The surface this nanobody covered lay toward the C-terminal end of its target, where helices, a connecting loop and the tail of the chain presented a mixture of hydrophobic and charged side chains. The target was a chloroplastic-like pentatricopeptide repeat-containing protein from Salvia divinorum, or possibly one domain of it.

Target sequence: MANKGCLPDVVTYTVLIAALCEEGRMGEAKDMMTQMANKGCLPNSVTYNVFVQGLLKRNKTDDAILLLKEMDARGGCTLNATTILMLSEPLRREGKDSVIFDVVIKLLPKKV

Starting nanobody: EVQLVESGGGLVQAGGSLRLSCVASGIDEAFGFSAWYRQPPGNERDWVATINGDVTQDADSVKGRFTVSRDNAKNTLYLQMNSLEPEDTATYYCWDFESGIWGQGTLVTVSS

Folding the sequences together gives this model.
């Protein structure tokens, strides 16, 4: 409902963000996400999952944590299975008291 | 086909204990990264406890009373629930992050 009528649409922005991540252009991907939100095209679960995955593939775990916090603050988004699996090693490495674990728990699926 | 089957639920008086089991079939080495959730009547599904390798964590609402564990030889995830309270009444689900599969749930009812 919130993304109805935006051009480019959320899918197009998400594909562009994914492409930028694949090229290692993470600053531009972040700028693109900010731009879409400012234009009233709200990032969704797919958008966040794509960008988090891009950051994790590049070992930018601290940046991924910041994006996860933004994802939680926006609300209504959850992590998909692929992203959760990619987080397994960072979660194990950081341990029980980690900031990353605290934010990830909030974003786990609540429905099947 | 991968399946997770929970068991061990039932009616127990407050202060009692139960041990829930979640048996995986159709996949080897399940529960490397897994969780227990619960859904109280009329409410959303809440996270209870997670196991990730040797690292475990539990929600504040169950802290110190519930212990998650794994038996690799039996391909089984466990939830030991002690000092049960009426507010622990819920359907309990196991979730295996690696397979992306939820179990069907087992009902725990804690009476006063």
């Amino acid at each position: 409902m919130a993304n109805k009528g935006c051009l480019p649409d959320v899918v197009t922005y998400t594909v562009l963000i994914a492409a930028l991540c694949e090229e290692g252009r993470m600053g531009e991907a972040k700028d693109m996400m900010t731009q879409m939100a400012n234009k009233g095209c709200l990032p969704n679960s797919v958008t966040y999952n794509v960008f988090v995955q891009g950051l994790l593939k590049r070992n930018k775990t601290d940046d991924a944590i910041l994006l996860l916090k933004e994802m939680d603050a926006r609300g209504g988004c959850t992590l998909n299975a692929t992203t959760i699996l990619m987080l397994s090693e960072p979660l194990r490495r950081e341990g029980k008291d980690s900031v990353i674990f605290d934010v990830v728990i909030k974003l786990l699926p609540k429905k099947v | 086909e991968v399946q997770l089957v929970e068991s061990g639920g039932g009616l127990v008086q407050a202060g009692g204990s139960l041990r829930l089991s979640c048996v995986a079939s159709g996949i080897d080495e399940a529960f490397g990264f897994s969780a227990w959730y619960r859904q109280p009547p009329g409410n959303e599904r809440d996270w209870v406890a997670t196991i990730n390798g040797d690292v475990t964590q539990d929600a504040d609402s169950v802290k110190g009373r519930f212990t998650v564990s794994r038996d690799n030889a039996k391909n089984t995830l466990y939830l030991q629930m002690n000092s049960l309270e009426p507010e622990d009444t819920a359907t309990y689900y196991c979730w295996d992050f690696e397979s992306g599969i939820w179990g069907q749930g087992t009902l725990v009812t804690v009476s006063s």

All structures and binding changes here were computed by a model that scored predicted interfaces, and none was measured. Residues are numbered sequentially along each chain, without an antibody numbering scheme. Every edit was made to the binder, and each variant was compared with the baseline, the best design up to that point.

Thr50His changed a residue in CDR2. The starting design could not be placed reliably on the target, so Thr50 had no known partners. Predicted affinity fell. The histidine variant had no dependable placement either, leaving no contacts to explain the drop.

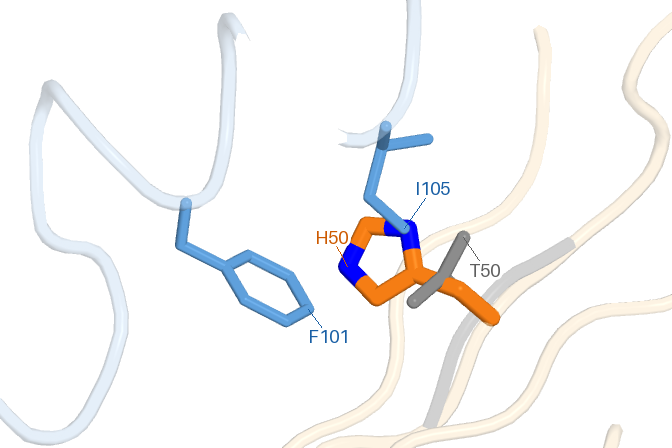
Thr50His near target Phe101 and Ile105, with the old binder overlaid on the new pose, the old side chain gray, the new one orange and target residues blue. In every panel, a dashed line is a polar contact in that particular model; the discussion ignores those that don't recur across predictions.

Gln57Leu replaced a polar CDR2 residue, whose contacts were likewise unknown, with a hydrophobic one. The edit was predicted to be harmful. The binding mode stayed uncertain, and so did the cause.

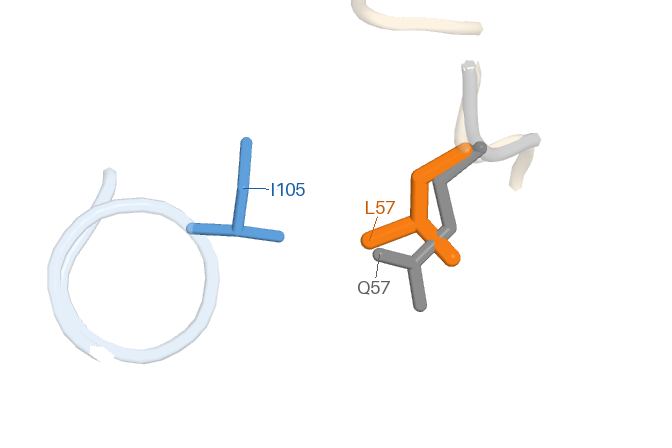
Gln57Leu beside target Ile105, with the old binder overlaid on the new pose.

Gln57Glu gave the same unplaced glutamine a negative charge with little change of shape. This variant was inferior by the score. It too lacked a trustworthy pose, so no particular repulsion could be blamed.

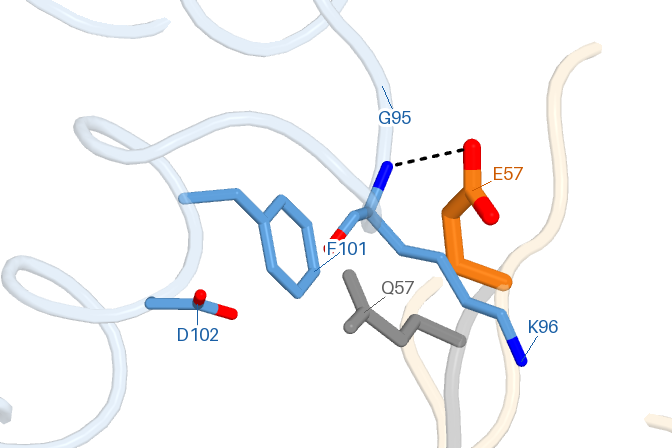
Gln57Glu with target Gly95, Lys96, Phe101 and Asp102.

In CDR3, Phe97Asp exchanged an aromatic ring with no established partners for a small acid. Predicted affinity was lower. Removing a large nonpolar surface can be costly, but the model offered no reliable complex in which to check that idea.

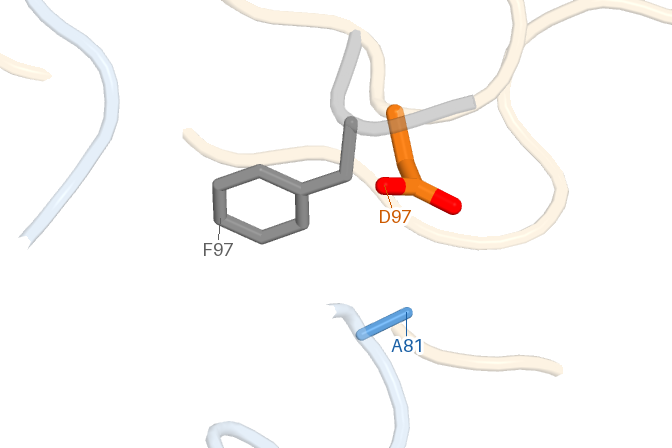
Phe97Asp near target Ala81, with the old binder overlaid on the new pose.

Phe33Val shortened a CDR1 side chain, also without assigned contacts, while keeping it hydrophobic. Predicted affinity dropped. The binder's position remained unresolved, and the starting design was still the baseline.

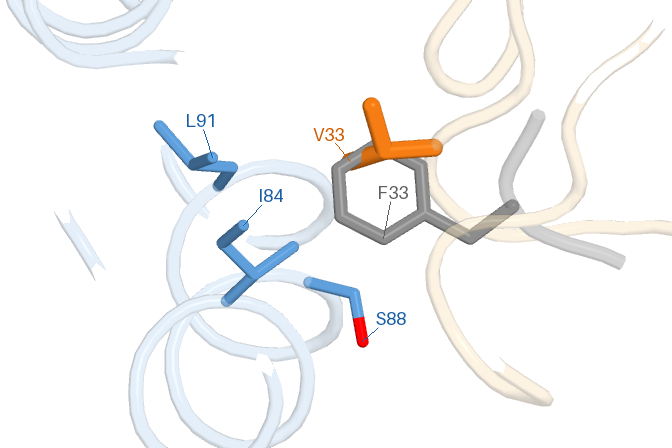
Phe33Val with target Ile84, Ser88 and Leu91.

Val55Arg put a long, positive side chain into CDR2, in place of a valine with no known contacts. Predicted affinity rose sharply. The model now settled on a pose in which Arg55 lay against target Phe101 and formed a salt bridge with target Asp102. Arginine can offer both a flat face for packing and a charge for pairing, which probably helped to fix the binder's orientation. This variant became the baseline.

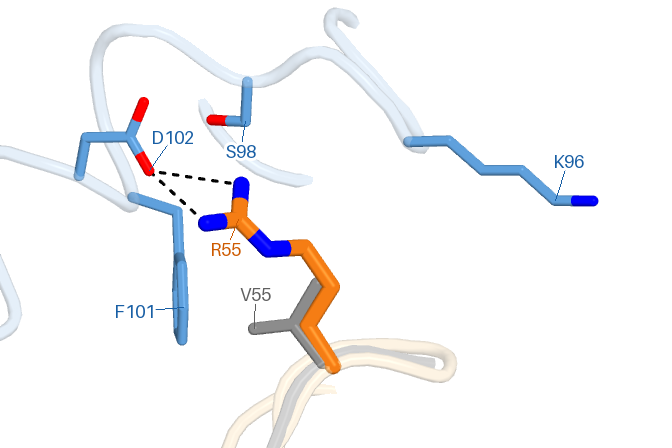
Val55Arg with target Lys96, Ser98, Phe101 and Asp102, the old binder overlaid on the new pose.

Phe33Tyr and Trp95Leu were made together. Phe33 had rested on target Ile84 and Leu91, and Trp95, in CDR3, on target Ala81. The pair was predicted to be very harmful, and the defined pose disappeared. A hydroxyl may have been unwelcome among nonpolar neighbours, or leucine too small to stand in for tryptophan, but the two effects could not be separated.

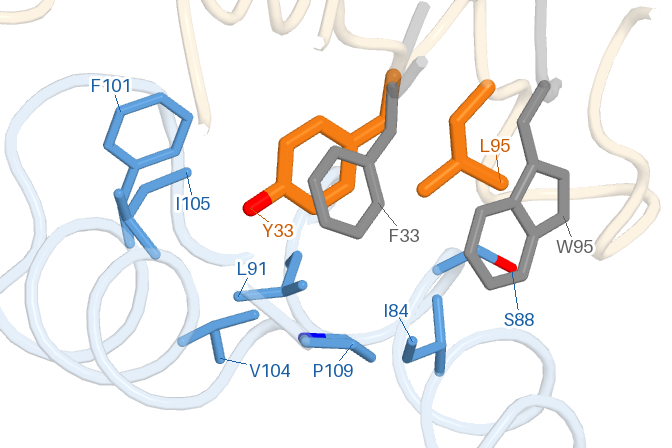
Phe33Tyr and Trp95Leu with target Ile84, Ser88, Leu91, Phe101, Val104, Ile105 and Pro109.

Another variant combined Asp54Ser with Phe97Val. Asp54, in CDR2, had only grazed target Lys96, whereas Phe97 had leaned on target Ile84 and Leu108. Predicted affinity was much lower. Ser54 made no lasting contact, and Val97 reached Ile84 but not Leu108. New contacts from Arg55 to target Ser98 and from binder Trp102 to target Val112 did not compensate. The missing charge, the missing ring or both could have been responsible.

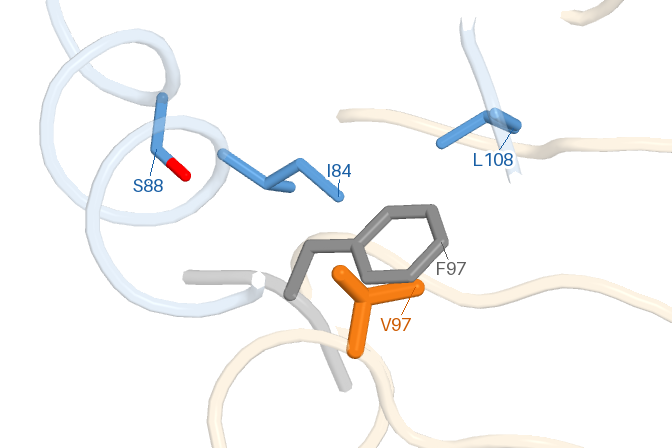
Phe97Val, one of the paired edits, with target Ile84, Ser88 and Leu108.

Phe33Ile placed a branched aliphatic side chain where the ring had met target Ile84 and Leu91. Predicted affinity fell steeply, and the binder could no longer be positioned with confidence. Taken with the valine result, this suggested that hydrophobicity alone was insufficient here and that the size and flatness of phenylalanine mattered.

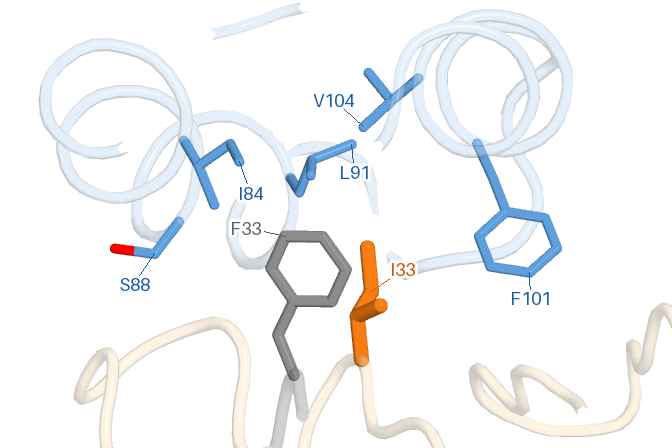
Phe33Ile with target Ile84, Ser88, Leu91, Phe101 and Val104.

Phe97Ile made the same substitution at the ring that contacted target Ile84 and Leu108. By the score, the variant was far inferior. Ile97 kept both partners, although binder Thr50 lost touch with Leu108. That small change hardly explained so large a drop, but the ring may have filled the space more snugly, consistent with the results for aspartate and valine.

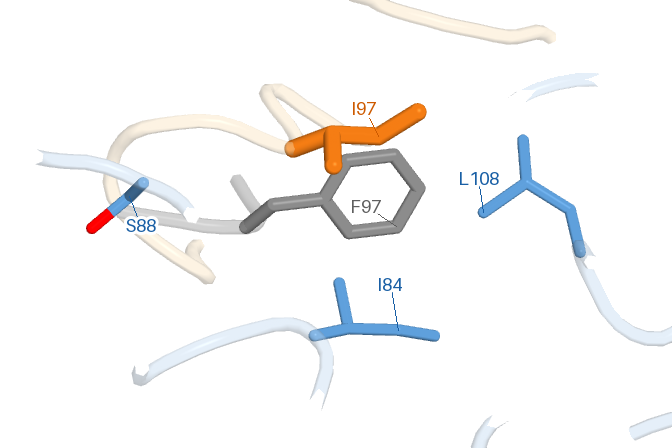
Phe97Ile with target Ile84, Ser88 and Leu108.

Thr50Trp and Asn52Phe brought aromatic side chains into CDR2. Thr50 had touched target Ile105 and Leu108, and Asn52 target Phe101. Together the edits were predicted to be helpful. Trp50 kept the threonine's partners and added Phe101, while Phe52 spanned Phe101 and target Leu91. Elsewhere, binder Phe33 traded target Ile84 for Leu108, Trp95 gained target Ile84 and Pro109, and Gln57 eased away from Ile105. Large nonpolar rings probably covered this hydrophobic patch better than small polar groups, though neither edit could be credited alone. Both entered the baseline.

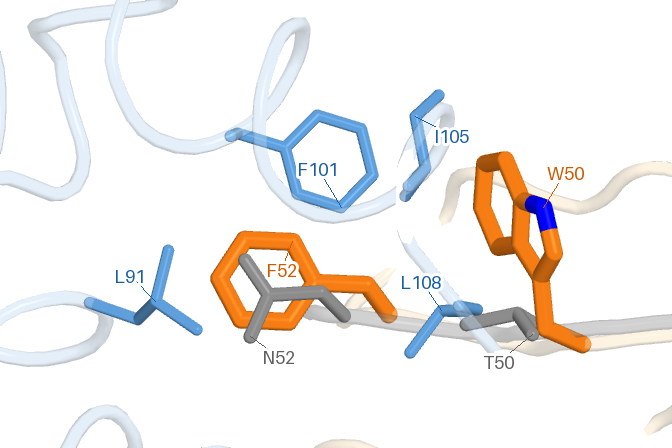
Thr50Trp and Asn52Phe with target Leu91, Phe101, Ile105 and Leu108.

Glu98Arg reversed the charge of a CDR3 residue that had sat against target Ser88. Predicted affinity plunged, and no reliable pose remained. Target Arg92 lay about a helical turn from Ser88, so repulsion between the arginines was a plausible cause.

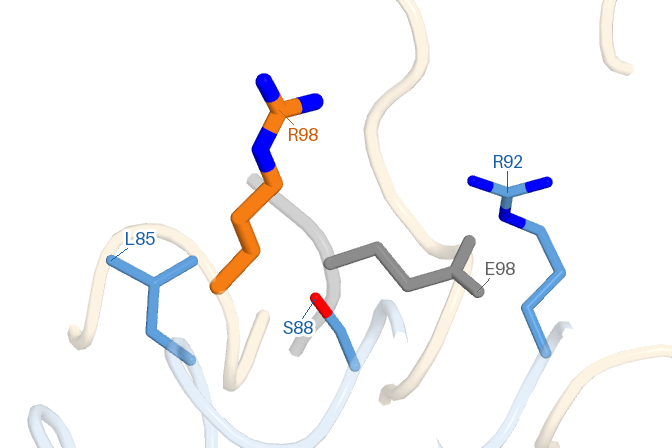
Glu98Arg with target Leu85, Ser88 and Arg92.

Phe52Trp enlarged the ring lying on target Leu91 and Phe101. The model predicted much lower affinity. Trp52 retained both partners, but binder Trp95 lost target Ala81. The bulkier ring may have nudged the binder out of its fit, although the contacts gave only weak evidence for this.

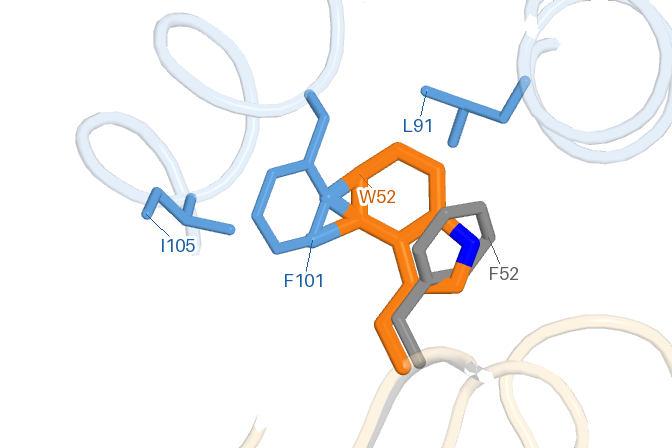
Phe52Trp with target Leu91, Phe101 and Ile105.

Phe52Asp instead substituted a small acid for the ring on target Leu91 and Phe101. This was predicted to be severely harmful, and the placement became uncertain. Aspartate would give up the nonpolar packing and be costly to strip of water beside those residues. The position seemed to select for both size and chemistry.

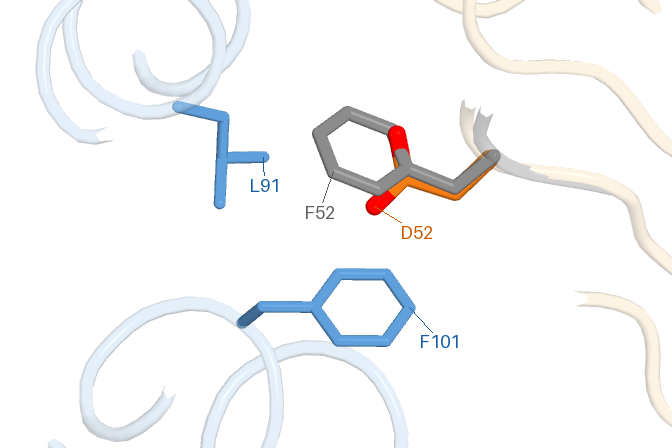
Phe52Asp with target Leu91 and Phe101, the variant overlaid on the earlier design's pose.

Gly53Asp added an acidic side chain one position along, where glycine had made no consistent contact with the target. Predicted affinity was higher. Asp53 formed a salt bridge with target Arg92, and Phe52 now lay against that arginine too, while the bridge from Arg55 to target Asp102 was lost. The acid probably suited this position because it could reach a positive partner without displacing a hydrophobic side chain. The edit was carried into the baseline.

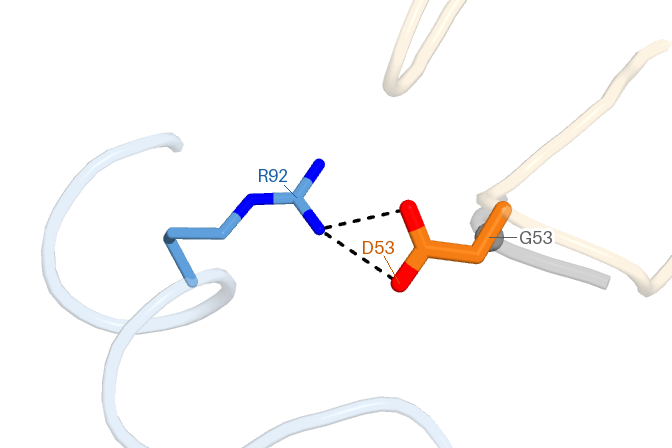
Gly53Asp with target Arg92.

Gln57Lys was paired with Gly100Asp, in CDR3. Gln57 had only brushed target Ile105, and Gly100 had been similarly marginal to target Leu85. The combination was far inferior by the score. Lys57 remained peripheral, while Asp100 met target Ala81. Binder Phe33 shifted from target Val104 to Ile84, Glu98 gained target Leu85, and Asp53 added packing against target Arg92. However, Phe52 lost target Lys96, and Asp54 lost the salt bridge it had made with that lysine in the baseline. The rearrangement apparently cost more than it returned.

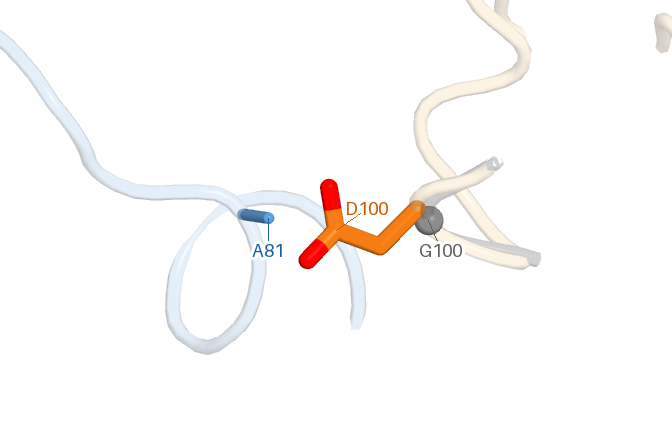
Gly100Asp, one of the paired edits, near target Ala81, with the old binder overlaid on the new pose.

Gly100Asp was then tried alone, again replacing the glycine that skimmed target Leu85. Predicted affinity fell, though less than with the pair. Asp100 again met target Ala81, Phe33 made the same shift, and the same Lys96 contacts vanished. Glu98 gained Leu85 and a hydrogen bond to target Ser88. Adding a side chain at position 100 thus seemed enough to displace the binder, and the comparison suggested that Lys57 had carried an extra cost that its contacts did not explain.

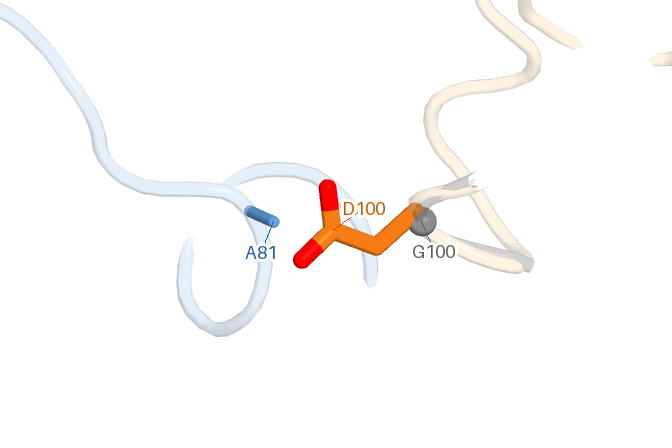
Gly100Asp near target Ala81, with the old binder overlaid on the new pose.

Glu29Ile made a CDR1 residue hydrophobic at a position with no persistent target contact. Predicted affinity was far lower. Ile29 also stayed clear of the target. Binder Phe33 gained target Phe101 and Arg55 recovered its bridge to target Asp102, but the bridge from Asp53 to target Arg92 broke and Trp95 left target Ala81. The effect was presumably indirect, perhaps through loop shape or overall charge.

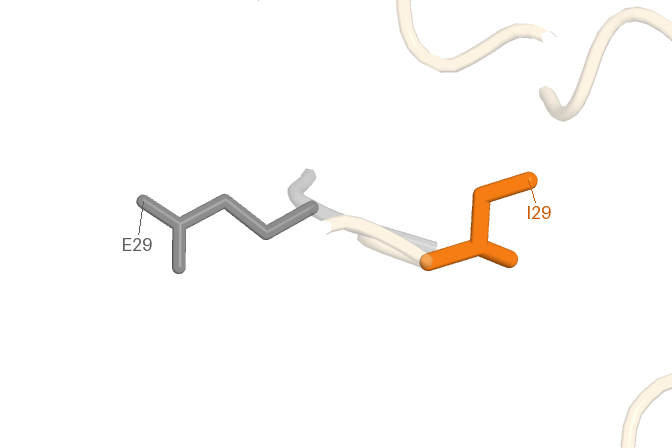
Glu29Ile, with the old binder overlaid on the new pose and no target residue close enough to draw.

Glu98Gln and Ser99Ile altered adjacent CDR3 residues. In this baseline, Glu98 contacted target Ser88 and formed a salt bridge with target Arg92, while Ser99 lightly touched target Leu85. The edits were predicted to be strongly harmful. Gln98 lay against Leu85 without the bridge, and Ile99 found no stable partner. Binder Phe33 moved from target Val104 to Ile84, Phe52 lost target Lys96, and Trp95 lost target Ala81. Losing the negative charge was a likely contributor, in keeping with Glu98Arg, but the isoleucine could have shared the blame.

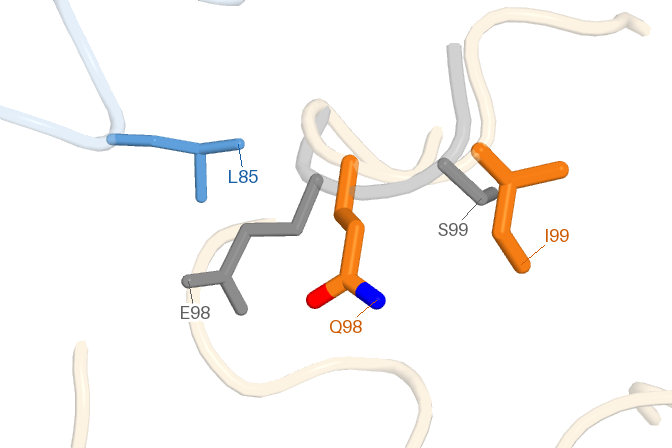
Glu98Gln and Ser99Ile near target Leu85, with the old binder overlaid on the new pose.

The best design overall carried Thr50Trp, Asn52Phe, Gly53Asp and Val55Arg, all in CDR2. It had a confidently modelled interface, and its predicted affinity was far higher than that of the start.

Final nanobody: EVQLVESGGGLVQAGGSLRLSCVASGIDEAFGFSAWYRQPPGNERDWVAWIFDDRTQDADSVKGRFTVSRDNAKNTLYLQMNSLEPEDTATYYCWDFESGIWGQGTLVTVSS

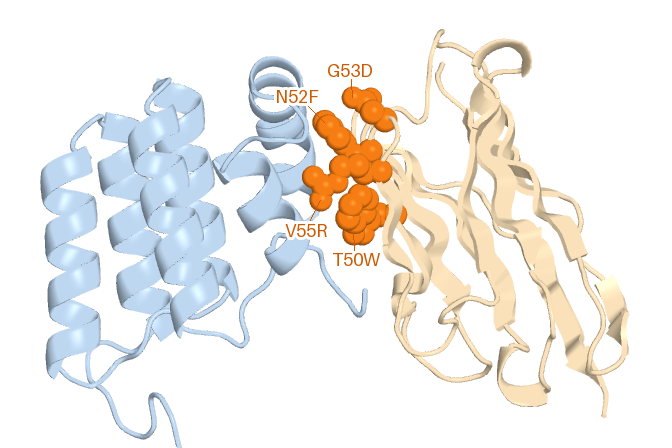
The whole final complex, with the target pale blue, the binder pale orange and the side chains that differ from the start as orange spheres.

The predictions favored aromatic cover for the target's hydrophobic patch. Binder Phe33 lay on target Leu91, Val104, Ile105 and Leu108, Trp50 on Phe101, Ile105 and Leu108, and Phe52 on Phe101, Arg92 and Lys96. Trp95 and Phe97 shared target Ile84, with the former also reaching Ala81 and Pro109 and the latter Leu108. Phenylalanine was preferred to every alternative tried at positions 33, 52 and 97.

Around that patch, the predictions favored acids facing the target's basic residues: Asp53 and Glu98 for Arg92, and Asp54 for Lys96. Binder Arg55 ended up against Lys96, hydrogen bonded to its backbone. The framework held the target's tail, with Asp46 pairing with Lys111, Glu44 resting beside it, Tyr37, Arg45 and Trp47 hydrogen bonding to the tail's backbone, and Trp102 touching Val112, although no edit tested these positions.

The changes to avoid, by these predictions, were shrinking the rings at binder positions 33 and 97, enlarging or charging the one at 52, giving up the acid at 98, and putting aspartate at 100. Replacing Gln57 or Glu29 was also disfavored, even though they made little or no contact with the target.